Engineer: The site on metallopeptidase immA offers a strand edge whose backbone needs hydrogen-bond partners, amid aromatic, polar and charged side chains. How does a minibinder satisfy that mixture?

Target: MDIKLHIKRLFKQHKTLNPYELANALGIIVHRMDLGNTRGFCYNTRRVKQVFLSDSLSDWTEKFVLAHEIGHLIMHPKHNAPFLQSTFFSMDRYEIEANKFAVELIITDADLQEHWEYTIDEWAMYYGLPREIIELRFR

Starting binder: MRISPEIYESALEDLKRRIRSVRRRRERGEIDEDEAKKLRKLVILDFVIFVAIVDDDDDDFVIYFFF

Here is the predicted structure of the unmutated complex.
Amino acid sequence: MDIKLHIKRLFKQHKTLNPYELANALGIIVHRMDLGNTRGFCYNTRRVKQVFLSDSLSDWTEKFVLAHEIGHLIMHPKHNAPFLQSTFFSMDRYEIEANKFAVELIITDADLQEHWEYTIDEWAMYYGLPREIIELRFR
Amino acid sequence: MRISPEIYESALEDLKRRIRSVRRRRERGEIDEDEAKKLRKLVILDFVIFVAIVDDDDDDFVIYFFF
Repeated sequence: MDIKLHIKRLFKQHKTLNPYELANALGIIVHRMDLGNTRGFCYNTRRVKQVFLSDSLSDWTEKFVLAHEIGHLIMHPKHNAPFLQSTFFSMDRYEIEANKFAVELIITDADLQEHWEYTIDEWAMYYGLPREIIELRFR
Repeated sequence: MRISPEIYESALEDLKRRIRSVRRRRERGEIDEDEAKKLRKLVILDFVIFVAIVDDDDDDFVIYFFF
């Protein structure tokens, strides 16, 4: 799947890659609440797209989690199987794709060019995100 | 949504209350984190199923969790 093409089309249509603005443009309702150690969840009925975010996330982590859940709502529609029946393989693949979507959305080309000299560890510190998540942006 | 705002907000408040209850049981040592995670999944599933059924849209939903 060409996630970069999805991002390009979203920007062309909505004129933003900011996850909060994009959620609003896509009609996604965003809630914040105590979710314990769960970072977020989303669901999509025929009429409603909703994202629930943990209220304990740092600013960049919240942005990443929101972008991740938007990725599911765009790329992983219900007709591919009910996700309440977990198969570890399909769950892992979809999560990798959602993570890739999220980093492509929030780690901009402008940032990469402004700090072209940064190492992966420096990028991880800049965004406050794990190294393995940052690495997805460069693959 | 077909669900009334009042019914939806009540369901949302019940979700919040049940999540907080799981957290308290975890903090008191009555359950461990693996059990808490399973219970949070079930509580969230109950909420989504309730909303889908009341909204008369019960055959076309999907949930994704991020842990």

Analyst: The structures and binding effects discussed here are computed, not measured. Each trial is compared with the baseline, the best design so far. Residues are the binder's unless marked as the target's.

Engineer: What about Y64H and F66Q, in the binder's strand?

Analyst: The pair is predicted to be very harmful. Backbone pairing survives, but H64 loses tyrosine's contacts with target H76 and Y94. Q66 gains a hydrogen bond to target H68 but leaves target F64. Smaller, polar side chains probably fill these spaces poorly.

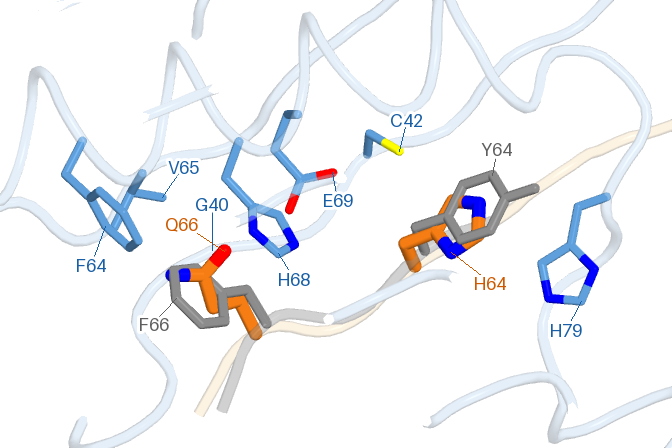
Y64H and F66Q near target C42, F64 and H68, with old side chains gray, new ones orange and target residues blue. These views use one predicted model apiece and draw its polar contacts as dashes; the text goes by what most predictions agree on, which may be fewer bonds.

Engineer: R2E near the N-terminus, with Y8F in the first helix?

Analyst: That is computed to be unfavorable. E2 removes a positive charge beside target R47, but F8, lacking a hydroxyl, gives up hydrogen bonds to target H31 and Q50. Nearby hydrophobic contacts also disappear, and these losses may outweigh any charge relief.

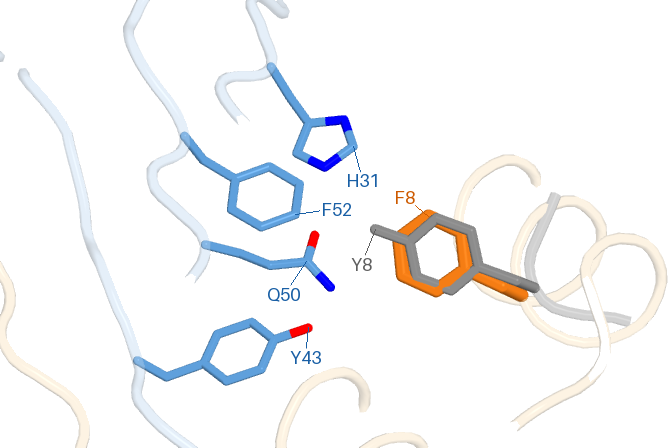
Y8F beside target H31, Q50 and F52.

Engineer: R23K in the first helix, plus V62T, I63L and F66L in the strand?

Analyst: The predicted effect is negative. K23 keeps the salt bridge to target D34, and L63 gains aromatic neighbors. However, T62 loses target K78, and L66 falls short of target F64. This trial alone cannot assign blame.

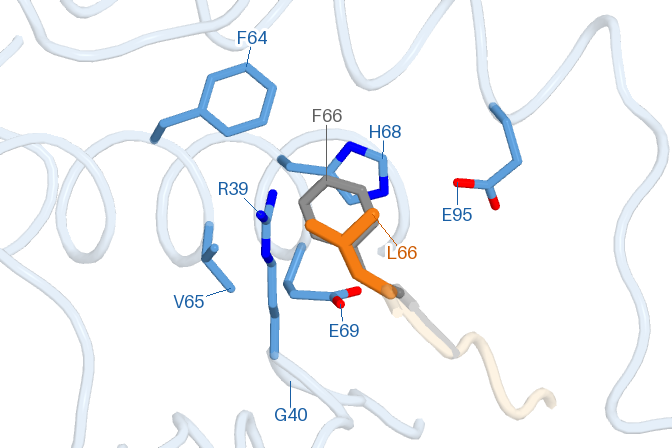
F66L among target R39, F64, V65 and H68.

Engineer: L15V, R23P and I44L in the helices, with Y64M?

Analyst: This design is far less likely to bind, by the model, and has no reliable placement on the target. All the replaced residues made contacts. Proline may disrupt the helix, and methionine lacks tyrosine's ring and hydroxyl, but both explanations are conjecture.

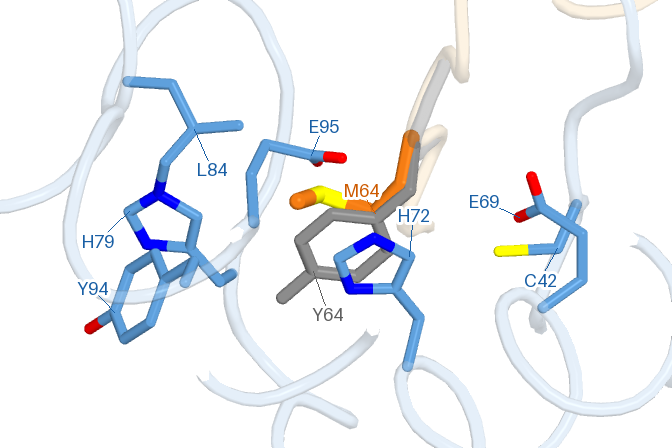
Y64M with target C42, H72 and Y94.

Engineer: Y8W, L45Y in the second helix, V62T and F65I?

Analyst: Together they are predicted to be helpful, and they enter the baseline. W8 trades hydrogen bonds for a broader ring against target H31 and F52. Y45 adds a hydrogen bond to target T87. T62 keeps its backbone pairing with target N44, and I65 still meets target F41. No single swap can take the credit.

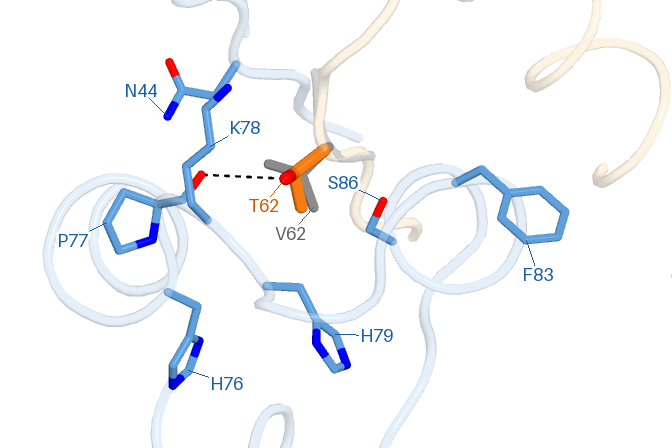
V62T near target N44, K78 and H79.

Engineer: E33K and R40I in the second helix, F61A in the following loop, and I65M?

Analyst: The set is computed to be strongly unfavorable. Positions 33 and 40 lose hydrogen bonds to target N37 and T38, and A61 only grazes target T45. M65 adds backbone bonds to target L84 and S86, apparently too little compensation.

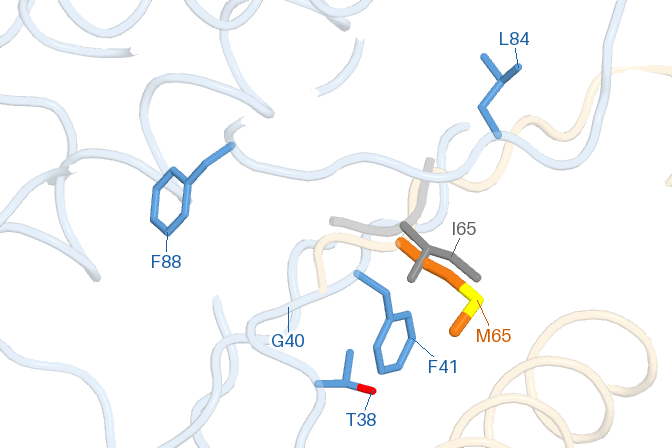
I65M beside target F41, L84 and F88.

Engineer: What about just R23K and I63L?

Analyst: The predicted effect is positive, so both are kept. K23 preserves the salt bridge to target D34, while L63 settles against target F41, perhaps because leucine branches farther from the backbone. With V62T also accepted, F66L becomes the likeliest culprit in the earlier combination, although the background differed.

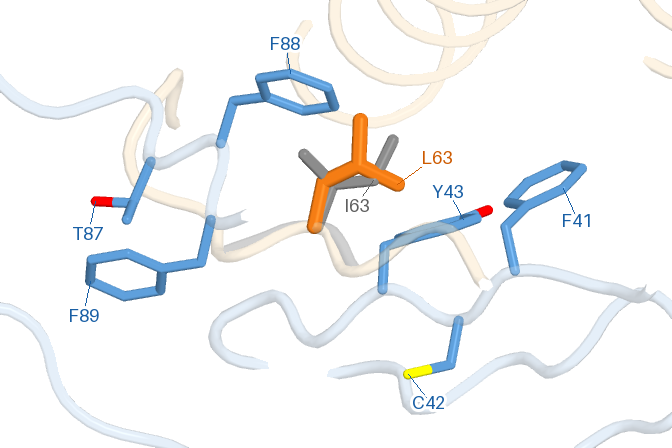
I63L near target F41, C42 and Y43.

Engineer: L15V, Y45H, D56F and L63F?

Analyst: They are predicted to be very harmful. D56, in the second helix, forms salt bridges with target R46 and R47 and a hydrogen bond to target T45. Phenylalanine exchanges these for contact with target V48, plausibly a poor trade. V15 still meets target M33, H45 finds target F83, and F63 shifts from target F41 to target Y43 and F83.

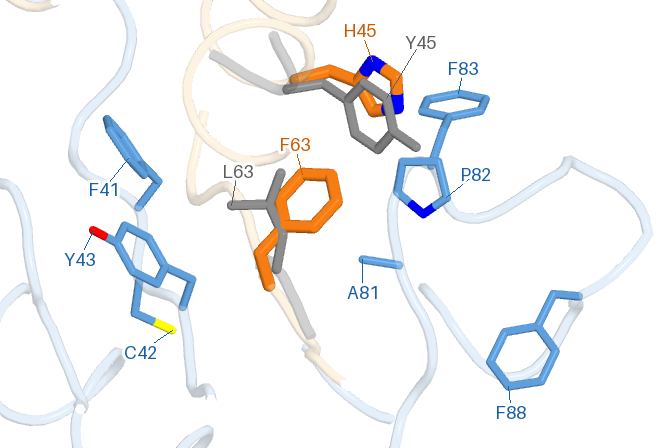
L63F and Y45H among target F41, Y43 and F83.

Engineer: D58H in the loop and F67H at the C-terminus?

Analyst: These are predicted to be harmless, with no real gain, so the baseline stays. D58 only skirted target R46. H67 loosens the hold on target T38 and R39, suggesting that the terminal phenylalanine is dispensable or that new contacts elsewhere compensate.

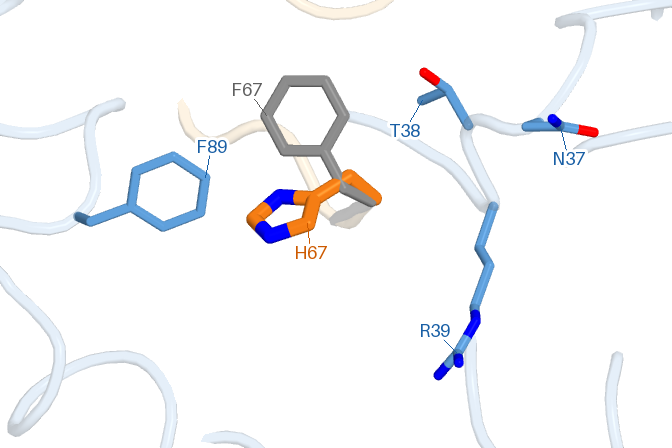
F67H beside target N37, T38 and R39.

Engineer: E33R and F61Y?

Analyst: The predicted effect is strongly negative. Y61 gains contact with target Y43, but R33 abandons target N37, and D56 loses its salt bridge to target R47. Both charge reversals at position 33 accompany large setbacks, which suggests glutamate suits it, though neither was isolated.

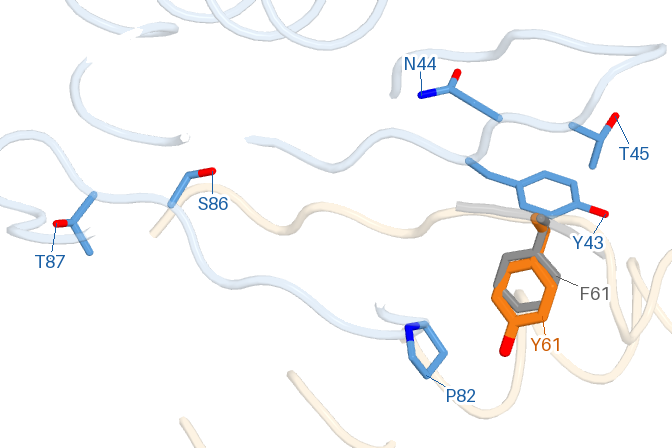
F61Y near target Y43, N44 and T45.

Engineer: D34A in the binder's second helix, with D58S?

Analyst: The pair is computed to be favorable and joins the baseline. Neither new residue touches the target consistently, so contacts do not explain it. Alanine's preference for helices, or less crowding of negative charge, might contribute.

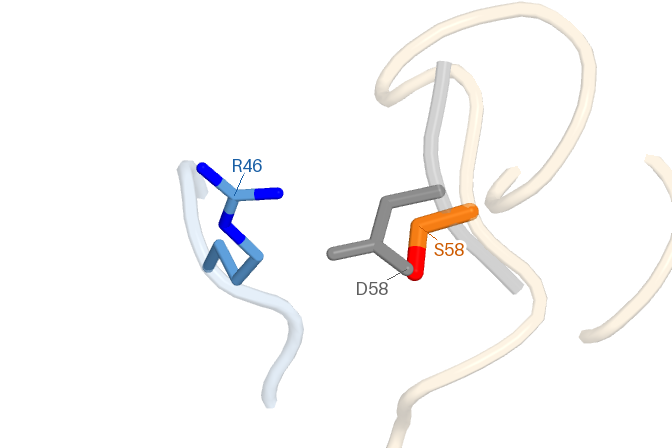
D58S with target R46.

Engineer: Y45F, F47L, D60E and F66R?

Analyst: The result is much less likely to bind, by the model, and its position on the target is uncertain. In the baseline, F47 rests on target F52 and F66 on target F64, V65 and H68. Putting a charge in that largely nonpolar space may be costly.

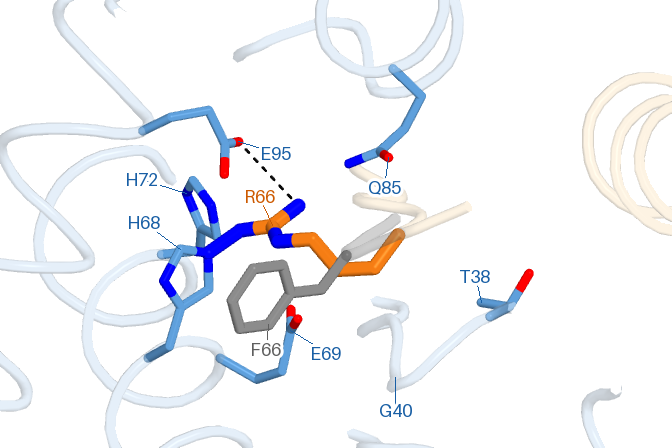
F66R near target H68, E69 and E95.

Engineer: Y45R and V48Y, both in the second helix?

Analyst: That is computed to be strongly unfavorable. Y45 has no stable partner in this baseline, whereas R45 reaches target F88. Y48 meets target Y43, as valine did. Yet D56 loses its grip on target R46 and R47, so the added bulk may displace the helix.

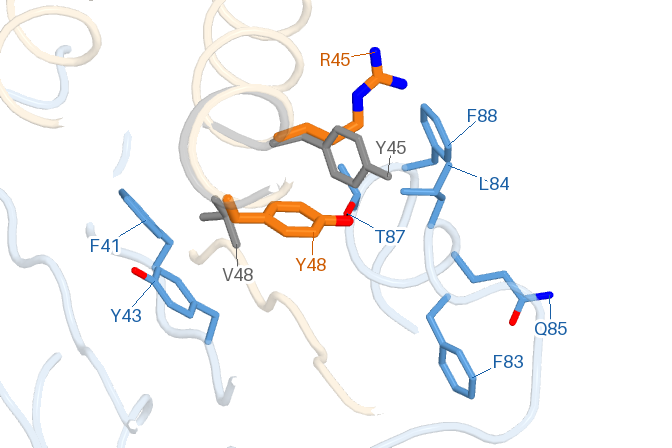
V48Y and Y45R among target F41, Y43 and F88.

Engineer: E9Q and I49R, one in each helix?

Analyst: The predicted effect is neutral, and neither is kept. Both positions lack lasting target contacts before and after, which probably explains the tolerance.

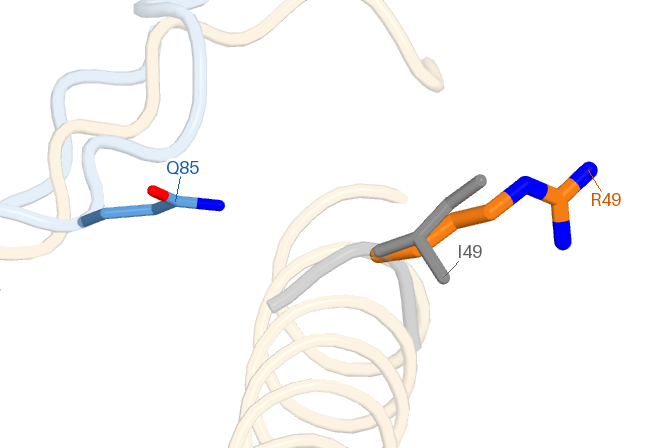
I49R with target Q85.

Engineer: M1G, W8F, R40T and F66H?

Analyst: The combination is predicted to be very harmful. G1 loses target V48, F8 loses target F52, and T40 lacks the hydrogen bond to target T38. H66 keeps its backbone pairing, but its side chain rests only on target H68. Every swap shrinks a contact residue, so the cost may be shared.

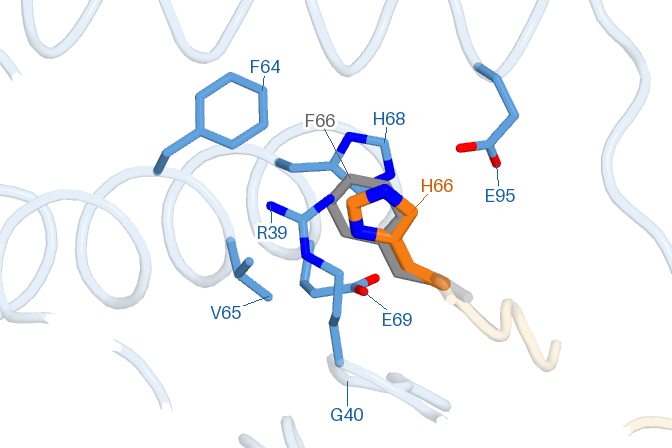
F66H among target F64, V65 and H68.

Engineer: R40T with L42Q, in the second helix?

Analyst: This design is less likely to bind, by the model. Position 42 has no regular target partner either way. Threonine seems too short to replace arginine's contact with target N37 and hydrogen bond to target T38, consistent with the contacts lost by R40I.

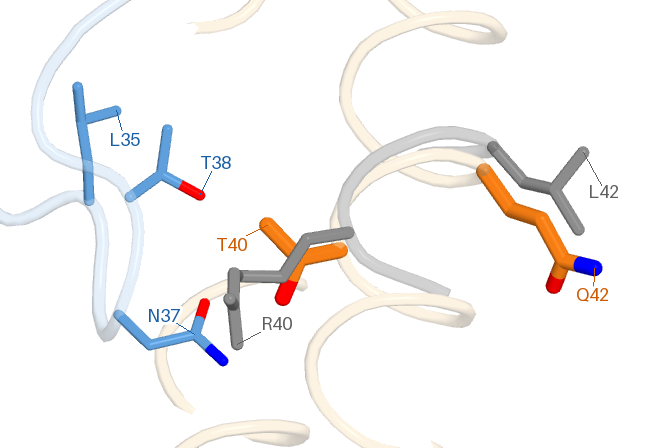
R40T and L42Q with target L35, N37 and T38.

Engineer: Which design comes out best?

Analyst: The one carrying Y8W, R23K, D34A, L45Y, D58S, V62T, I63L and F65I. By the model, it is far more likely to bind than the start, and its interface is predicted with confidence.

Its sequence: MRISPEIWESALEDLKRRIRSVKRRRERGEIDEAEAKKLRKLVIYDFVIFVAIVDDDSDDFTLYIFF

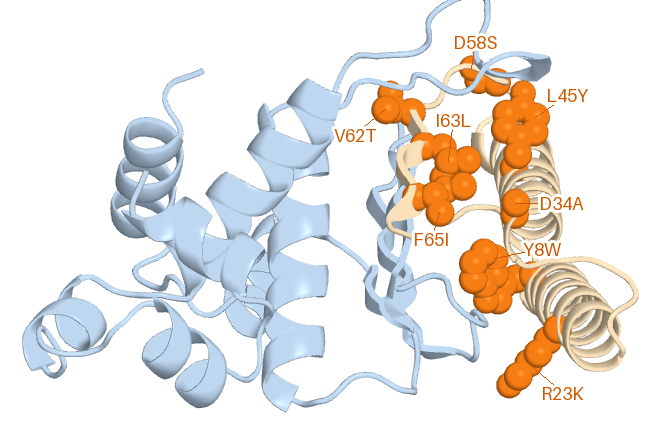
The final complex, with the target pale blue, the binder pale orange and side chains that differ from the start as orange spheres.

Engineer: So what does this target want from a binder?

Analyst: The predictions favor a strand whose positions 62, 64 and 66 pair with the backbone of target N44, C42, G40 and R39. Pairing alone seems insufficient: the best design has tyrosine at 64 for packing and hydrogen bonding, phenylalanine at 66 to reach target F64, and aliphatic residues at 63 and 65 against target F41.

On the helices, they favor hydrophobic cover, with W8 and F47 on target F52, L15 on target M33, I44 on target F41 and a compact V48 on target Y43. Around that sit polar partners: a positive residue at 23 for target D34, E33 and the long R40 for target N37 and T38, and D56 for target R47.

They disfavor smaller or more polar replacements at 64 and 66, positive charge at 33, shorter residues at 40, and bulky rings at 48 and 56. Because the swaps came in groups, each of these preferences remains an inference.